The binder covers a largely nonpolar surface of a DUF1799 domain-containing protein from Variovorax, where two helical stretches sit beside short strands and their loops. Aromatic and aliphatic side chains make up much of this surface, with a few polar and charged ones among them.

Target: MANGDGPPPFELWPEHQEAFEVFHACRTQWRVVAGAAGAWFQGLDFGAVDVAMRRLGIPRARQREVFLQLQVMEDEGIAVLNV

Starting nanobody: QVQLVESGGGLVQAGGSLRLSCAASGNIYDINVYGWYRQTPGSQRELVATIVNNGGNYAGNTNYVDSVKGRFTISGDNAKNTVYLQMSSLKPEDTAVYYCNLINFDMYTFERYDYWGQGTQVTVSS

Folding the sequences together gives this model.
């Protein structure tokens, strides 16, 4: 659809709600390096991710799955932020 | 939309100090990065420093290019939507037009928006 090039915001990650909550909690935890040409976003601080999962009550049994889903979001963020 | 207005530039003697300000207005998203860039005539614009918003205080993650480390400090004041560049031990090679940049990232749509100010001249005399 011409106006539906992407899903609505609340539907973008409908099957990964826990992972998105962790992603949002880590919104200020991006590792960034500076070069003469500009900023380069390397990804999220995994220590911060670990803390966020624990404080958000992500059960230990699901933390691996949620972390892998978060990495998909991280990869997409990296692609957009480093354009 | 977002507008950025730089101020604080001027003429200063080598070894002196200046503080640049970048006042932002408009819709600034939770994930955002401010940057200071500088440009001399005939050269490409170069990054000087960046600061990542840490959820309400701009004293978050900062990065500097090697040529200004130890001399320049980037900081922010979330209450004023303003980012600063404190420049100390200024050298003639710091002479440039300084531009403020904002990267606004919409985490719900995964879209990036860039905004730039009009720049402020910094001139460092011998």
């Amino acid at each position: 659809m011409a106006n539906g090039d992407g899903p609505p915001p609340f539907e973008l990650w409908p099957e990964h709600q826990e992972a998105f909550e962790v992603f949002h909690a880590c919104r200020t935890q991006w590792r960034v390096v500076a070069g003469a040409a500009g900023a380069w976003f390397q990804g999220l601080d995994f220590g911060a991710v670990d803390v966020a999962m624990r404080r958000l009550g992500i059960p230990r049994a699901r933390q691996r799955e949620v972390f892998l889903q978060l990495q998909v979001m991280e990869d997409e963020g990296i692609a957009v932020l480093n354009v | 939309q977002v507008q950025l207005v730089e101020s604080g530039g001027g003429l200063v003697q080598a070894g002196g100090s200046l503080r640049l300000s970048c006042a932002a207005s408009g819709n600034i998203y939770d994930i955002n990065v401010y940057g200071w860039y500088r440009q001399t005539p005939g050269s490409q614009r170069e990054l000087v420093a960046t600061i990542v918003n840490n959820g309400g205080n701009y004293a978050g993650n900062t990065n500097y290019v090697d040529s200004v480390k130890g001399r320049f400090t980037i900081s922010g004041d979330n209450a004023k939507n303003t980012v600063y560049l404190q420049m100390s031990s200024l050298k003639p090679e710091d002479t440039a037009v300084y531009y403020c940049n904002l990267i606004n990232f919409d985490m719900y749509t995964f879209e990036r928006y860039d905004y730039w100010g009009q720049g402020t001249q910094v001139t460092v005399s011998s």

Numbering runs sequentially along each chain and follows no antibody scheme. Plausible as they may be, all the structures and binding effects here are computed predictions, not measurements. Every swap is in the binder, and each variant is compared with the parent, the best design up to that point.

What does N53L do in CDR2?

Result: The variant scores level with the parent, which stays. N53 only grazes the target's T28, and leucine finds no lasting contact, so the added hydrophobic surface seems to go unused.

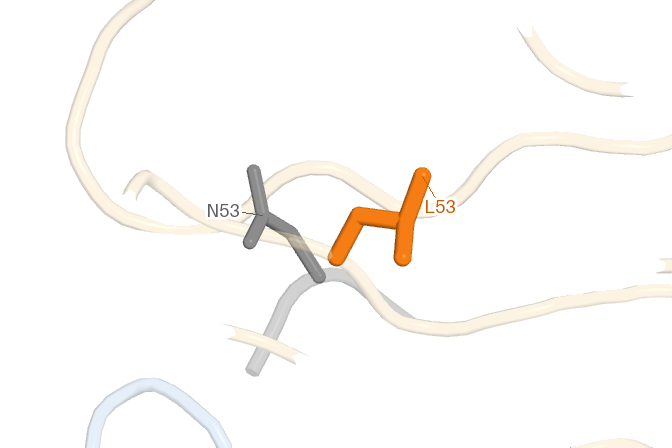
N53L, with no target residue near enough to draw; close-ups show old side chains in gray, new ones in orange and target residues in blue. Here and below, any dashes link polar atoms that lie close in one sampled model; the text counts only contacts that most of the models share.

How does V33I fare in CDR1?

Result: It is expected to help and becomes the parent. Both side chains rest against the target's F41, and isoleucine's extra carbon may fill the space beside the ring better. Nearby, the binder's D30 trades its salt bridge with target R27 for a hydrogen bond to H24.

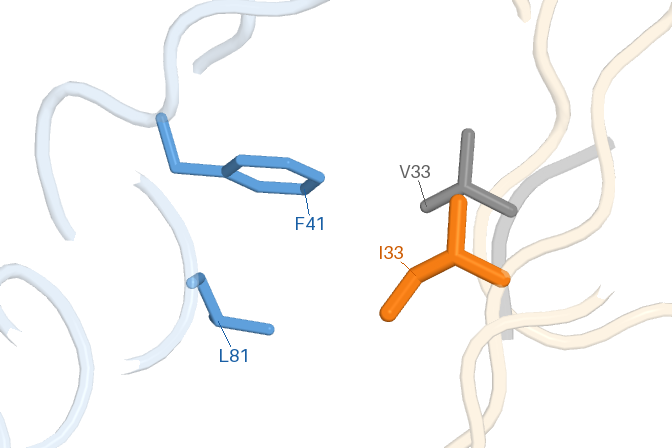
V33I with the target's F41 and L81.

What about F110N+E111I in CDR3?

Result: The pair scores far below the parent and is dropped. In the parent, F110 lies against the target's F23, M73, E76 and G77, while E111 just brushes V80. The variant has no reliable pose. Replacing a well-packed ring with a small polar amide is a likely cause, but the two swaps cannot be separated.

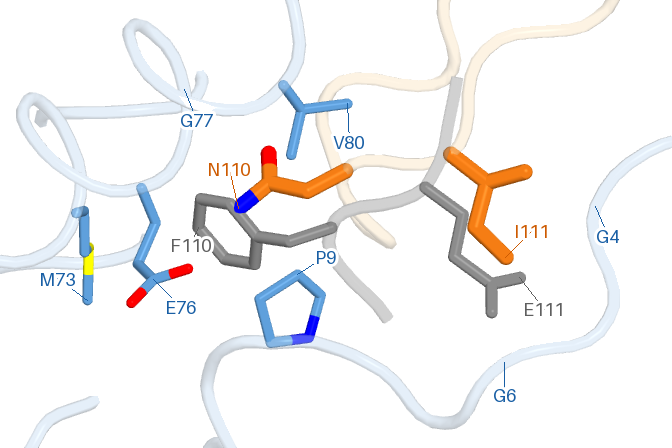
F110N+E111I with target residues including M73, E76, G77 and V80.

What happens with N54L in CDR2?

Result: This is a better predicted binder and is carried forward. N54 has no steady partner in the parent, whereas leucine packs against the target's T28 and W30, where a nonpolar side chain plausibly suits the broad tryptophan ring. The pose shifts too, bringing binder T50 against target G38 and restoring D30's salt bridge.

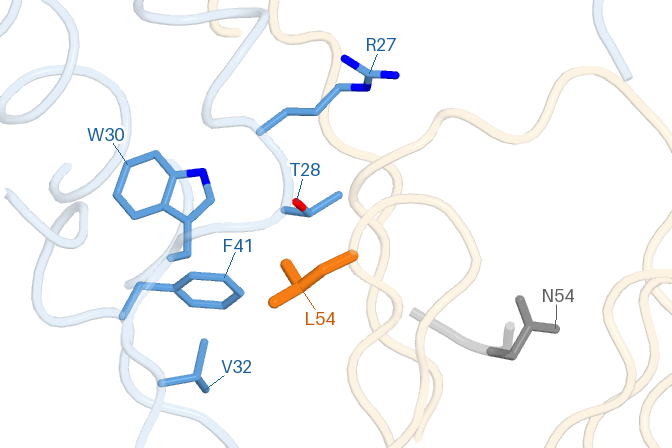
N54L near the target's T28, W30 and V32, with the old binder overlaid on the new pose.

How does N104D compare in CDR3?

Result: It is expected to hurt, so the parent stays. Neither residue holds a contact with the target, which suggests the new charge acts through the loop. The binder's M107 moves from target H24 and R27 toward G77, V80 and L81, and its L54 loses target W30.

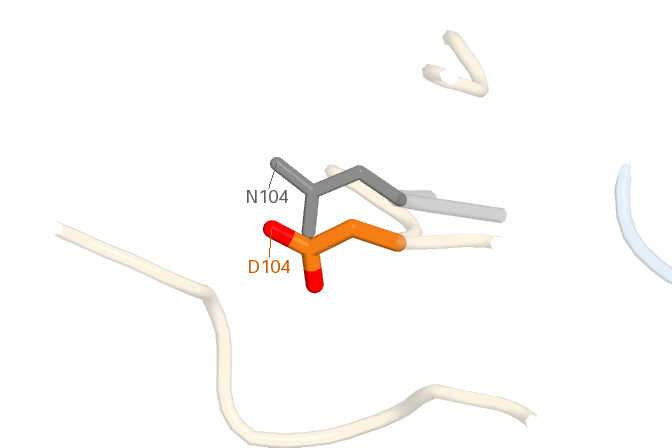
N104D, with no target residue close enough to show.

What comes of N27T+Y108R, in CDR1 and CDR3?

Result: The variant is expected to be a stronger binder and becomes the parent. Binder position 27 has no stable contact before or after. Y108 packs against target F20 and H24 and hydrogen-bonds to H24, while arginine keeps only the H24 packing. Elsewhere, binder I31 gains target L81, L54 gains V32, and D30 again exchanges its salt bridge for the H24 hydrogen bond. This added packing may explain the gain, but neither swap can be credited alone.

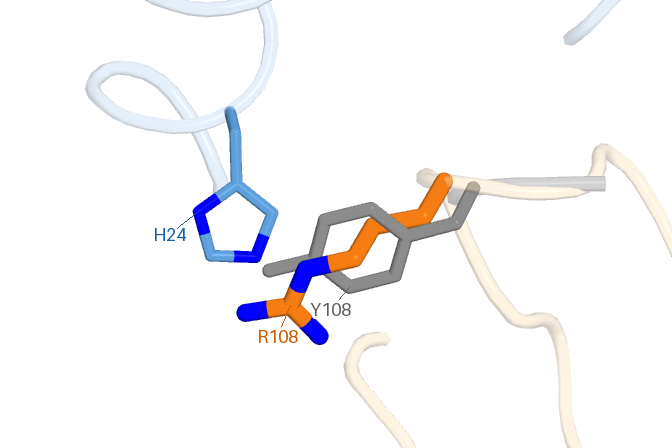
Y108R beside the target's H24, with the old binder overlaid on the new pose.

What does F110L do in CDR3?

Result: No change in affinity is expected, and the parent keeps F110. Leucine holds on to the target's F23 and E76 but loses M73 and G77. A somewhat smaller hydrophobic side chain apparently does enough here.

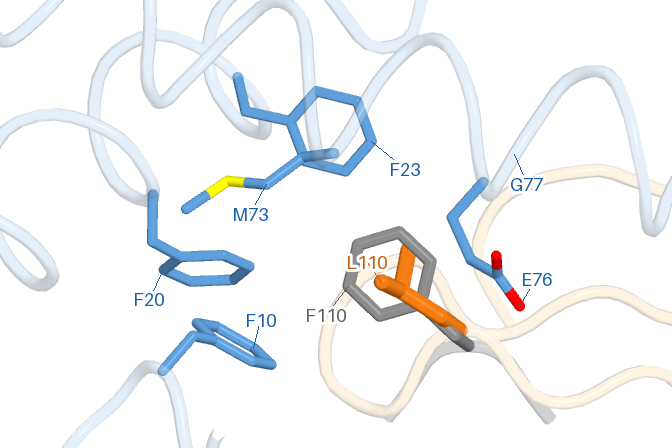
F110L with target residues including F23, M73, E76 and G77.

How does I31K fare in CDR1?

Result: It is a far poorer predicted binder and is discarded. I31 nestles against the target's F41 and L81, and with lysine there is no dependable pose. Burying a charge against these nonpolar residues is probably costly.

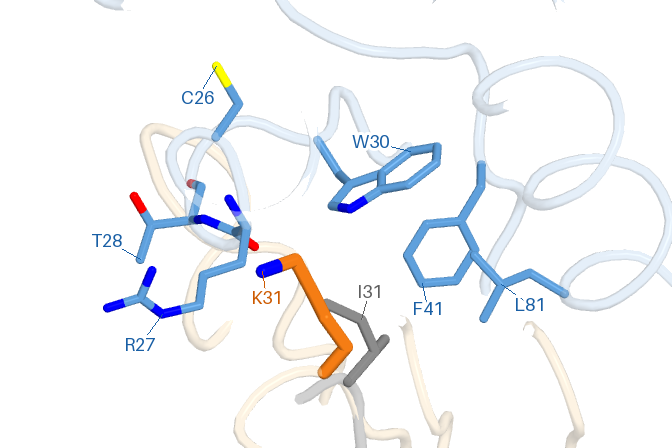
I31K near the target's R27, W30, F41 and L81, with the variant overlaid on the parent's pose.

What about N57L in CDR2?

Result: It scores about the same as the parent and is not kept. Leucine turns a glancing touch on the target's T28 into steady packing, but this contact seems to be worth little.

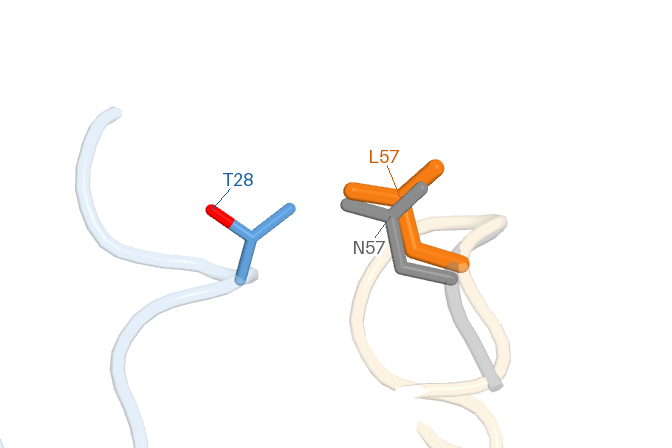
N57L beside the target's T28.

What is the effect of T50S in CDR2?

Result: It is expected to make little difference, so T50 stays. Serine still sits against the target's G38 and adds a hydrogen bond to its backbone. That bond may only replace one to water, leaving no net gain.

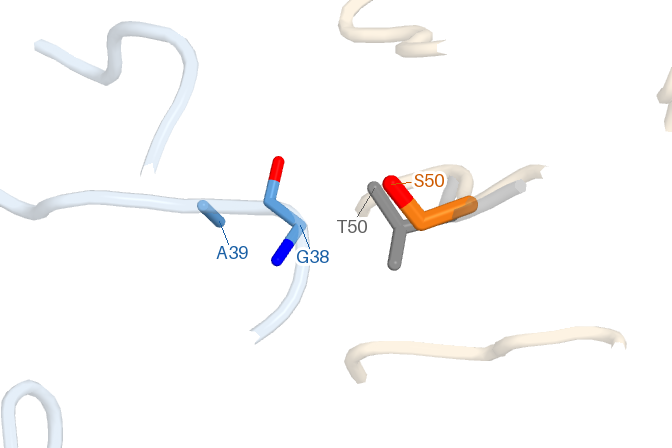
T50S with the target's G38 and A39.

How does I31L+T109D compare, in CDR1 and CDR3?

Result: The pair is expected to reduce affinity and is set aside. Leucine keeps isoleucine's target partners, F41 and L81. T109 has no steady contact, and aspartate only skims target P9. Meanwhile, the binder's L54 comes away from target T28 and W30, which may account for the decline, though either swap could be responsible.

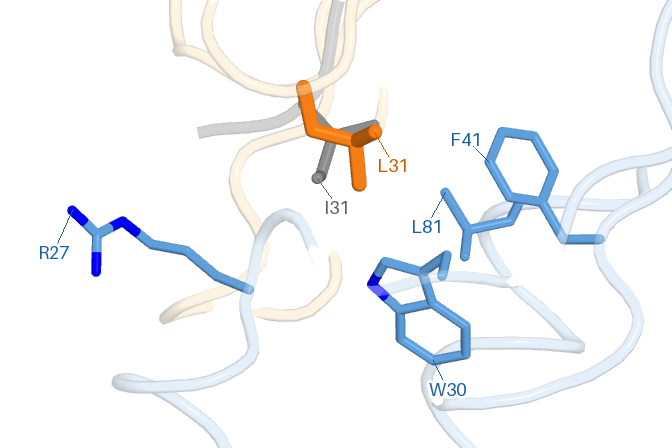
I31L with the target's R27, W30, F41 and L81.

What happens with M107V in CDR3?

Result: It is expected to be a much weaker binder, and M107 is retained. Methionine reaches the target's F23, H24, R27 and W30, while valine meets only F23 and R27. The short, branched side chain probably cannot span this site. Binder I31 also loses target L81, and L54 loses W30.

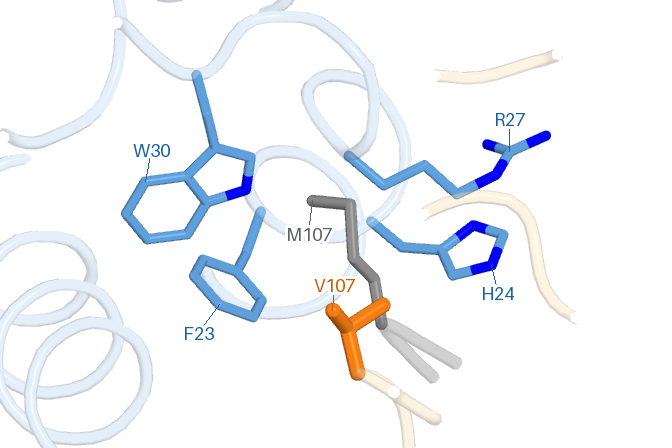
M107V among the target's F23, H24, R27 and W30.

What does F110Y do in CDR3?

Result: It is expected to hurt badly, and the parent stands. Tyrosine keeps the target's F23, E76 and G77, adds M1, E11 and V80, and hydrogen-bonds to the backbone of M73 in place of packing on it. These contacts do not explain the drop, though the hydroxyl may be awkward in a site that accepts phenylalanine and leucine.

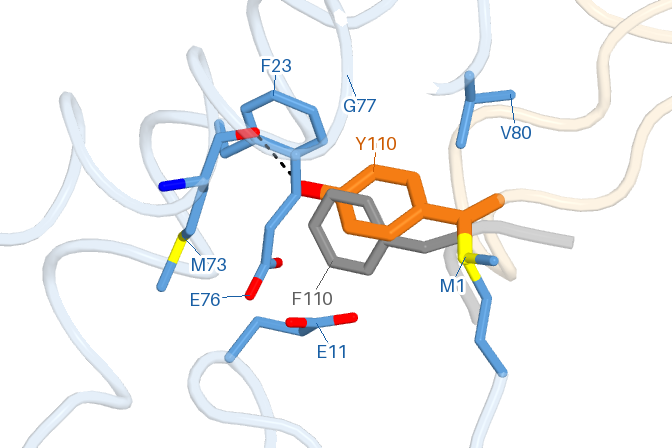
F110Y with target residues including F23, M73, E76 and G77.

How does F105Y fare in CDR3?

Result: It scores below the parent and is not adopted. F105 lies on the target's G77, V80 and L81. Tyrosine keeps L81 but moves to A39 and F41, hydrogen-bonding to the A39 backbone. The pose shifts, with binder I33 losing target F41 and I31 losing L81. Satisfying the hydroxyl seems to cost good nonpolar packing.

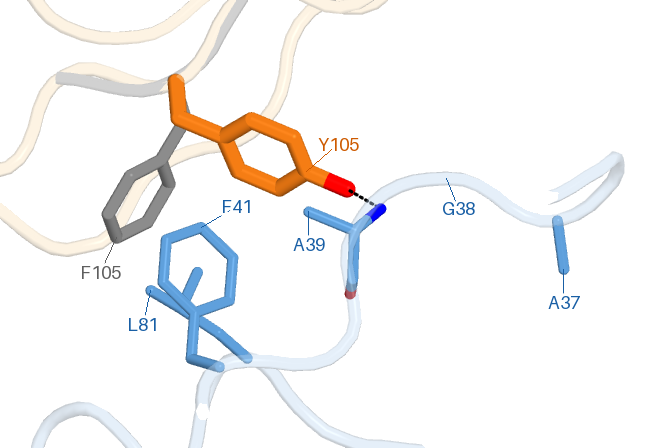
F105Y near the target's A39, F41 and L81, with the old binder overlaid on the new pose.

What about N57S in CDR2?

Result: Predicted affinity is essentially unchanged, and so is the parent. Serine gives up the faint touch on the target's T28. With leucine also neutral, this position appears to contribute little.

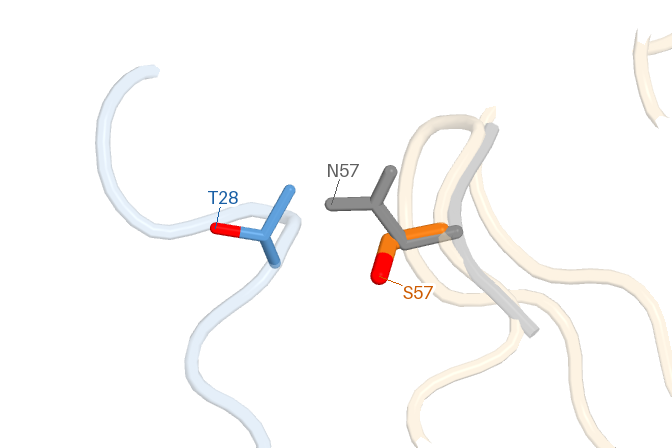
N57S near the target's T28.

What comes of G55L+E111Y, in CDR2 and CDR3?

Result: The variant scores far below the parent and is dropped. G55 skims the target's R27 and T28, and leucine packs against R27. Tyrosine reaches target P7, where E111 has no steady contact. However, the binder's L54 loses target W30 and V32. Its loop may need the flexibility of glycine, but the tyrosine could also be to blame.

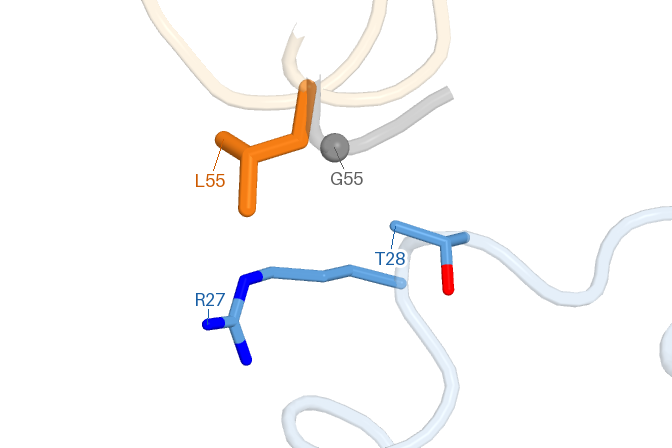
G55L with the target's R27 and T28.

What is the effect of T109V in CDR3?

Result: It is a poorer predicted binder, so T109 stays. Threonine has no lasting contact, and valine only brushes the target's L12. The pose shifts, however, and binder I31 loses target L81 while L54 loses W30. The threonine hydroxyl may help hold the loop's shape.

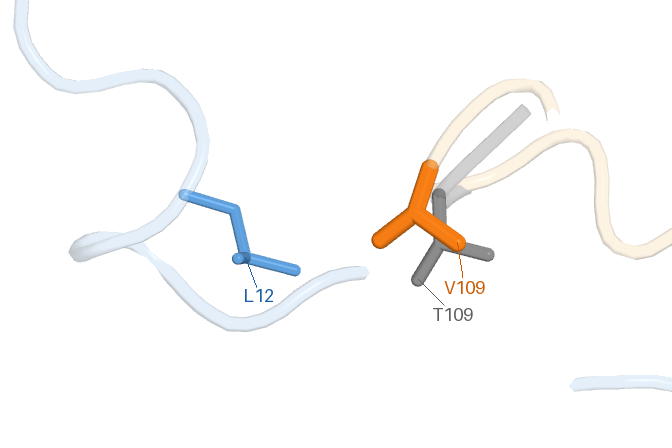
T109V near the target's L12, with the old binder overlaid on the new pose.

How does G55N+F110I compare, in CDR2 and CDR3?

Result: The pair is expected to reduce affinity sharply and is not kept. It alters both the glycine beside the target's R27 and T28 and the ring against F23, M73, E76 and G77, and no reliable pose emerges. Lost flexibility or a poor fit of isoleucine's branched shape could be responsible.

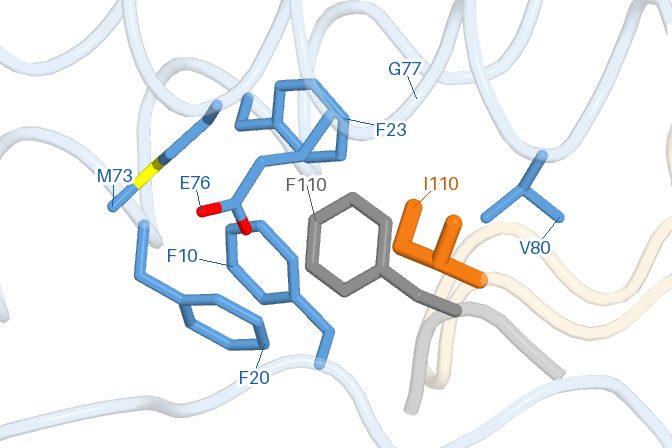
F110I with target residues including F23, M73, E76 and G77.

The best design overall carries N27T+V33I+N54L+Y108R. It scores far above the starting nanobody, and its interface is predicted with confidence.

Final design: QVQLVESGGGLVQAGGSLRLSCAASGTIYDINIYGWYRQTPGSQRELVATIVNLGGNYAGNTNYVDSVKGRFTISGDNAKNTVYLQMSSLKPEDTAVYYCNLINFDMRTFERYDYWGQGTQVTVSS

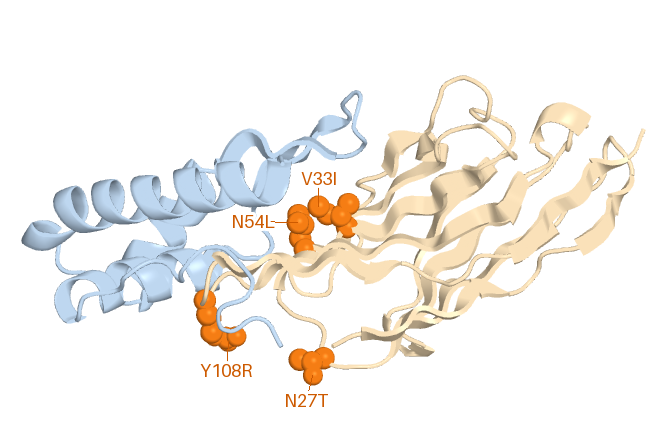
The final complex, with the target in pale blue, the binder in pale orange and the side chains that differ from the start as orange spheres.

What does this target want from a binder?

The predictions favor closely fitted nonpolar side chains. In CDR1, that means isoleucines at 31 and 33 against the target's F41, with I31 also reaching L81. In CDR2, it means leucine at 54 against target T28, W30 and V32; every variant that loses this W30 contact scores below its parent. In CDR3, they favor phenylalanine at 105 on target G77, V80 and L81, a long methionine at 107 reaching F23, H24, R27 and W30, and phenylalanine or leucine at 110 against F23 and E76.

Polar contacts complete the modelled interface, with binder D30 hydrogen-bonding to target H24 and R112 to the backbone of V80 and L81. Binder R108 rests on target H24, though its own contribution is not isolated. Binder positions 50, 53 and 57 tolerate the swaps tried.

The predictions argue against lysine at binder position 31, valine at 107 and tyrosine at 105 or 110. They also disfavor N104D and T109V, which disturb packing elsewhere, and they suggest keeping G55, although it is only changed in pairs. An extra hydrogen bond or salt bridge is no guarantee of better predicted binding, especially when it displaces nonpolar packing.